Side-chain swaps in a minibinder against a bacterial PTS IIb component

The target was the IIb component of a bacterial PTS system.

Target sequence: MIVFLRVDHRLLHGQVAFSWTQYVGADCILIANDSVPNDDLRKTTIKMAKPPAVKLVIKNIDDSIEAIKSGVTDKYKLFIVVESVADAYRLARELPEIKSINLGGTKVREGSQNIAKAINLLADEMTQLRELAAGGVEIEIRLVPNDRKQLFA

Starting minibinder: DDEDDDEGDPEFQEARRNHARFMEAILAGRPPKIELRDFLPAAFKVFRRKGYTDEQTFKALFQ

Every structure and every effect on binding described here came from computation, not from experiment.

Round 1. F47L replaced a phenylalanine in binder helix 3 that lay against the target's Leu41, Thr44 and Met48. Engineered into the starting design, the swap tightened predicted binding, and this variant became the running best. Leucine kept the same neighbours, while binder Ala60 reached target Thr45 and binder Tyr52 lost its hydrogen bond to target Asp40. The smaller hydrophobic side chain may have let the helices settle closer together.

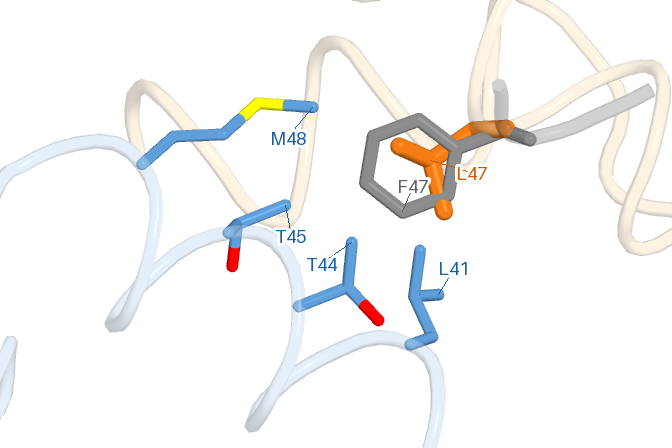
F47L beside target Leu41, Thr44, Thr45 and Met48, with the old side chain gray, the new one orange and target residues blue. The close-ups each come from a single predicted structure, whose polar contacts are dashed; the text counts only contacts that most of the models share.

Round 2. R16Q + Y52H changed an arginine in helix 2 that hydrogen-bonded to the target's Lys47 backbone and touched its Met48 and Lys50, and a loop tyrosine that rested on target Leu41 and bonded to its backbone. Following these swaps, the binder was predicted to bind much more weakly. Gln16 kept its backbone bond but left the like-charged target Lys50, and His52 bonded to target Asp40 instead of Leu41. Lost packing perhaps outweighed any relief from repulsion, though the pair could not separate the swaps' effects.

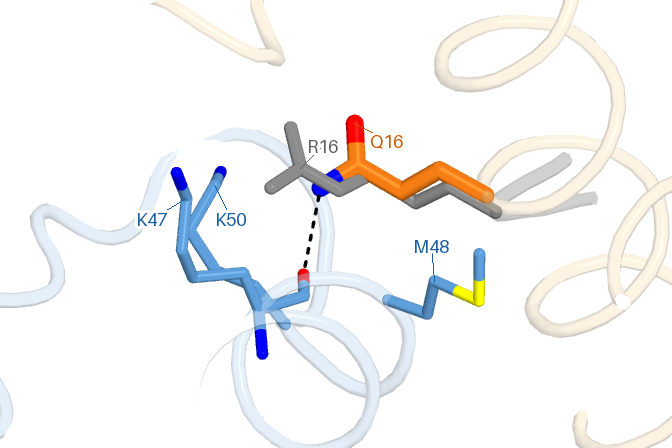
R16Q with target Lys47, Met48 and Lys50.

Round 3. A20E + Y52H altered a helix 2 alanine touching target Phe18, along with the tyrosine on target Leu41. Placed in the running best, the pair shifted computed binding unfavorably. Glu20 extended to target Pro52, and binder Met23 and Ile26 met target Gln15, but His52 made no hydrogen bond to the target. That loss, or a carboxylate beside nonpolar rings, may have cost more than the added packing returned.

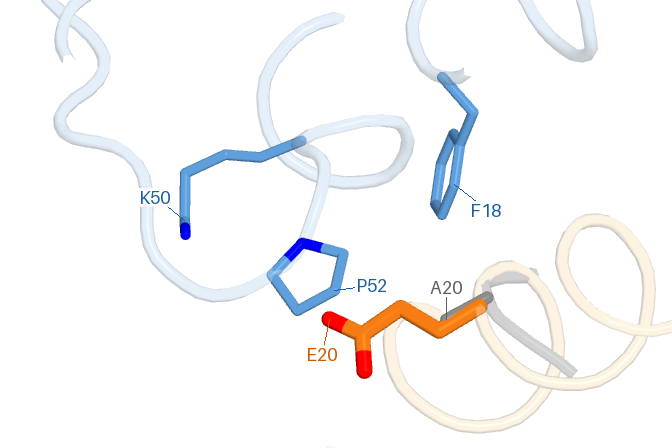
A20E with target Phe18, Lys50 and Pro52.

Round 4. A20N changed only the alanine against target Phe18. Versus the running best, this variant was modelled as the weaker binder. Asn20 still touched the ring, but binder His19 no longer did. In this background, the larger, polar side chain seemed to disturb its neighbour's packing without adding a hydrogen bond.

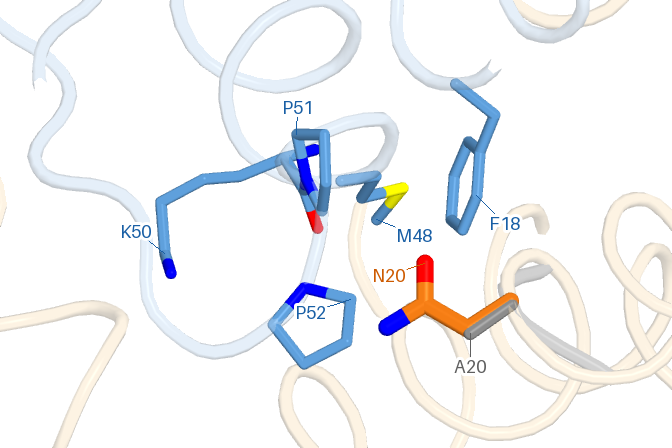
A20N with target Phe18, Met48, Lys50, Pro51 and Pro52.

Round 5. K50R exchanged the binder's helix 3 lysine, which formed a salt bridge with target Asp40 and leaned on target Thr44. Built into the running best, the swap loosened predicted binding. Arginine preserved the bridge and hydrogen-bonded to Thr44, but stopped packing against it. Charge alone was apparently not enough, and the slimmer lysine probably fitted better.

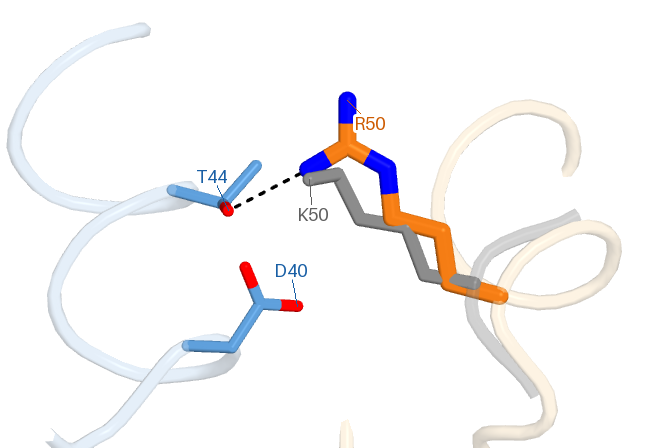
K50R with target Asp40 and Thr44.

Round 6. F12Y added a hydroxyl to the helix 2 ring nestled among target Thr44, Lys47 and Met48. After this swap, the design was expected to bind far more weakly. No reliable bound arrangement emerged, so there were no new contacts to inspect. The site may have offered the hydroxyl neither room nor a bonding partner.

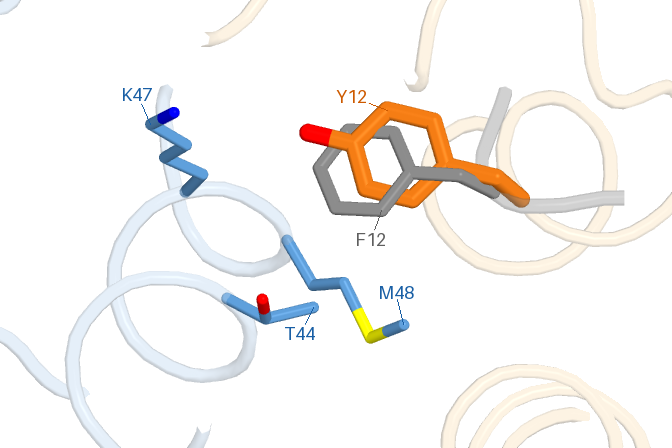
F12Y with target Thr44, Lys47 and Met48.

Round 7. L27I + L47K replaced a helix 2 leucine on target Phe18 and the helix 3 leucine on target Leu41, Thr44 and Met48. In the running best, these swaps shifted modelled binding sharply for the worse, and the binder could not be placed with confidence. I suspected the burial of lysine's charge in a hydrophobic patch, but neither swap was tried alone.

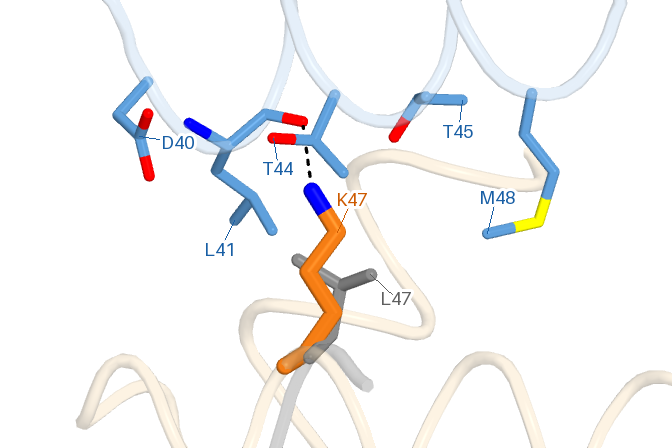
L47K with target Asp40, Leu41, Thr44, Thr45 and Met48.

Round 8. I34E + A60T changed a helix 3 isoleucine with no persistent target contact and a helix 4 alanine touching target Leu41 and Thr45. Versus the running best, this variant was predicted to be the stronger binder, and both swaps were carried forward. Thr60 kept those neighbours and added target Arg42, while Glu34 found no steady partner. Threonine plausibly filled a small gap, although an indirect contribution from glutamate could not be excluded.

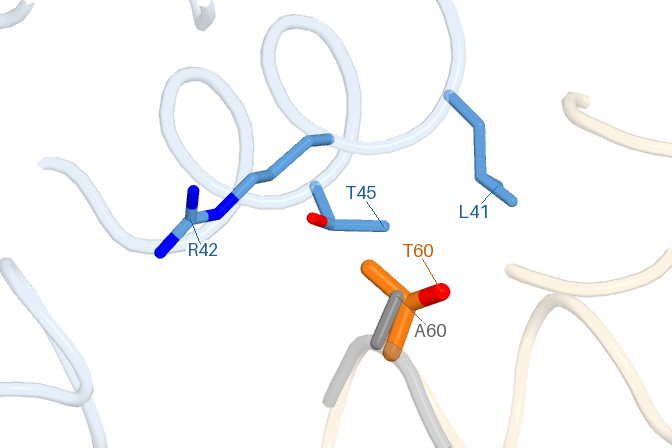
A60T with target Leu41, Arg42 and Thr45.

Round 9. Y52H came alone this time, replacing a loop tyrosine that by now only rested against target Leu41. Introduced into the new running best, it roughly preserved predicted binding and was not kept. Histidine held on to Leu41 and hydrogen-bonded to target Asp40. Either ring seemed adequate here, perhaps because the new bond merely replaced bonds to water.

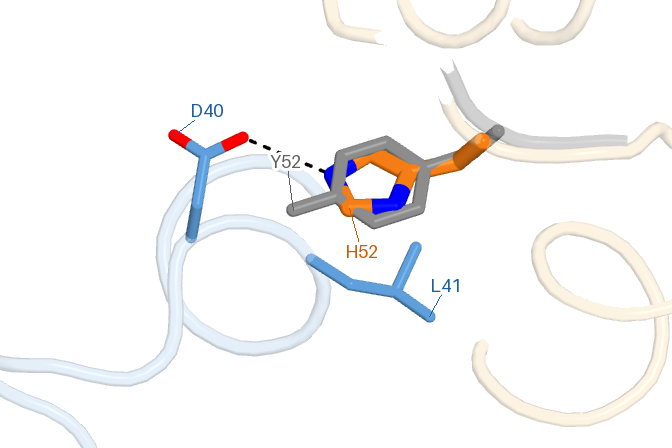
Y52H with target Asp40 and Leu41.

Round 10. A20N revisited the alanine on target Phe18, now with Glu34 and Thr60 in the binder. Following the swap, modelled binding was about as strong as before, and alanine stayed. Asn20 touched Phe18, binder His19 kept its contact this time, and binder Asp4 gained a salt bridge to target Lys47. The cost of asparagine apparently depended on the background, though it helped in neither.

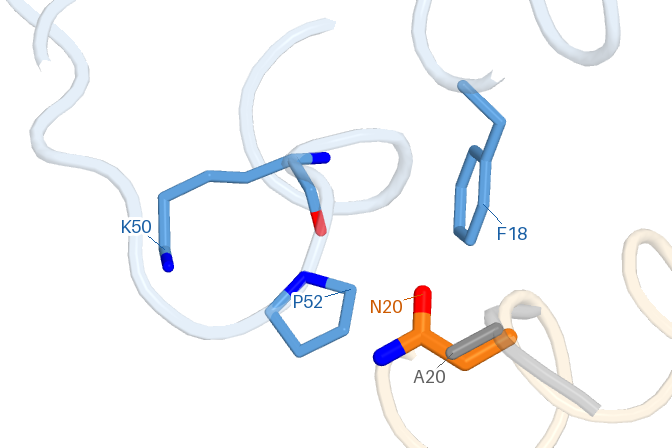
A20N with target Phe18, Lys50 and Pro52.

Round 11. T60Y put an aromatic ring where the helix 4 threonine met target Leu41, Arg42 and Thr45. Placed in the running best, it moved predicted binding in an unfavorable direction. Tyrosine touched the same residues, so the contacts did not explain the drop. It may simply have been too bulky for the space.

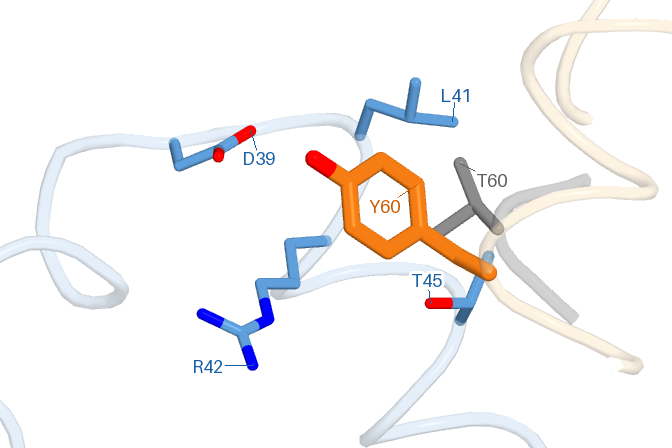
T60Y with target Asp39, Leu41, Arg42 and Thr45.

Round 12. M23L replaced the helix 2 methionine lying across target Gly14, Gln15 and Phe18. Compared with the running best, the variant was computed to be the weaker binder. Leucine retained those partners, but binder Ala20 came away from Phe18. A branched side chain probably followed this surface less well than flexible methionine.

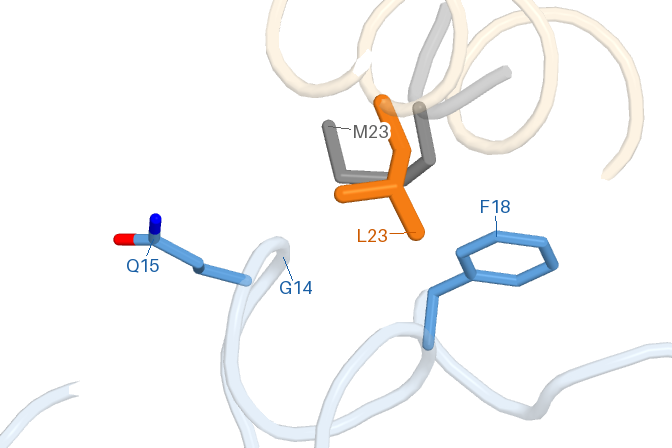
M23L with target Gly14, Gln15 and Phe18.

Round 13. M23L + K50T combined that methionine swap with a change to the binder lysine that paired with target Asp40 and both touched and hydrogen-bonded to target Thr44. With both in place, the design was predicted to bind much more weakly. Leu23 reached only target Gly14, and Thr50 made no lasting contact. Binder Arg16 also left target Met48, and Ala20 again left Phe18. The fall exceeded that for M23L alone, suggesting that the lysine was an important anchor.

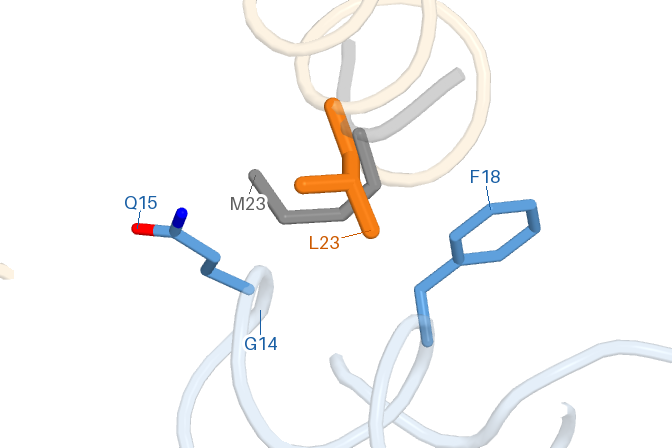
M23L beside target Gly14, Gln15 and Phe18.

Round 14. T57L changed a helix 4 threonine that only grazed target Leu41. Engineered into the running best, it greatly loosened modelled binding. Leucine likewise just brushed Leu41. Binder Tyr52 gained hydrogen bonds to target Asp40 and the Leu41 backbone, while binder Thr60 lost target Arg42. Helix 4 may have shifted, but these contacts hardly accounted for so large a loss.

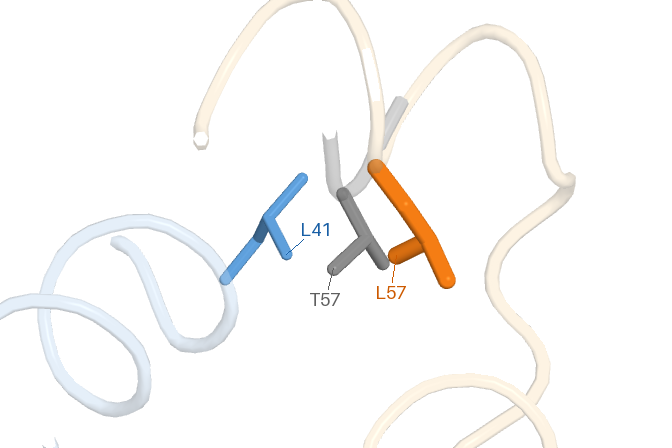
T57L with target Leu41.

Round 15. D6W + F12L replaced the helix 1 aspartate salt-bridged to target Lys47 and the phenylalanine among target Thr44, Lys47 and Met48. Set into the running best, the pair shifted expected binding unfavorably. Trp6 made no consistent contact, Leu12 kept Lys47 and Met48 but missed Thr44, and binder Lys50 lost its hydrogen bond to Thr44. The missing salt bridge, the thinner packing or both could have been responsible.

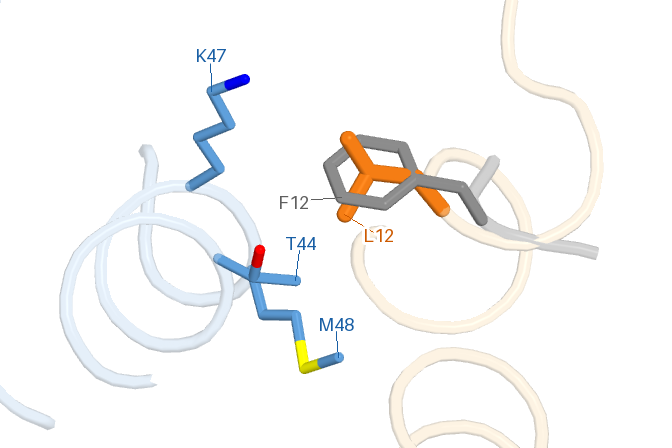
F12L with target Thr44, Lys47 and Met48.

Round 16. F12I + I26N changed the same phenylalanine and a helix 2 isoleucine resting on target Gln15. Versus the running best, this variant was predicted to be by far the weaker binder. Asn26 stayed against Gln15 and hydrogen-bonded to it, but Ile12 had no stable hold on the target, and binder Lys50 again lost its bond to target Thr44. Losing the ring's packing seemed the likelier cause, though neither swap was isolated.

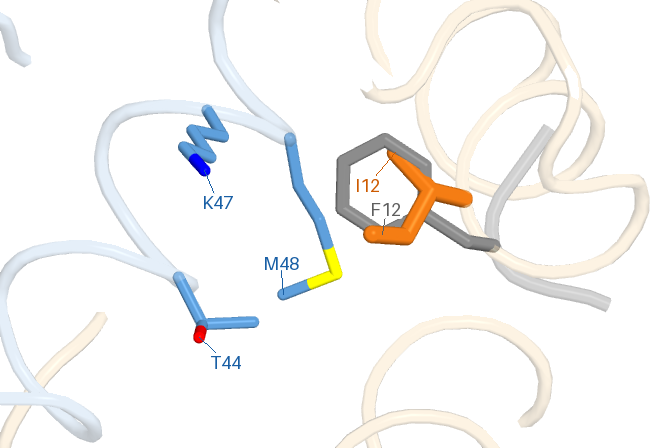
F12I with target Thr44, Lys47 and Met48.

The best design overall came from round 8 and carried F47L + I34E + A60T. Its interface was modelled with confidence, and its predicted binding was far better than that of the start.

Final sequence: DDEDDDEGDPEFQEARRNHARFMEAILAGRPPKEELRDFLPAAFKVLRRKGYTDEQTFKTLFQ

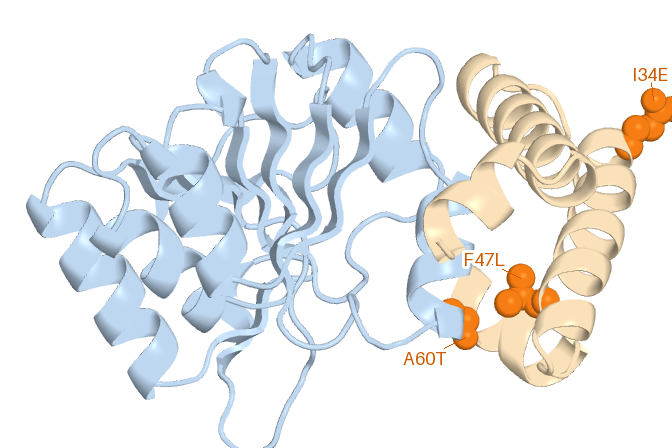
The final complex, with the target pale blue, the binder pale orange and the side chains that differ from the start as orange spheres.

The predictions favored closely fitted nonpolar packing along the target helix bearing Leu41, Thr44 and Met48. On the binder, that meant phenylalanine at 12 and leucine at 47, with a compact threonine at 60, introduced alongside Glu34, reaching target Arg42. Salt bridges flanked this patch, from binder Lys50 to target Asp40 and from binder Asp6 to target Lys47. Around target Phe18, the models favored flexible methionine at binder position 23, and nothing tried improved on alanine at 20. Binder position 52 accepted tyrosine or histidine in the final background.

The predictions argued against tyrosine at binder positions 12 or 60, leucine at 23 or 57, and arginine or threonine at 50. With less certainty, since they came only in paired swaps, they also disfavored a charge at 20 or 47 and aliphatic side chains at 12. Extra hydrogen bonds were no substitute for side chains of suitable size and shape.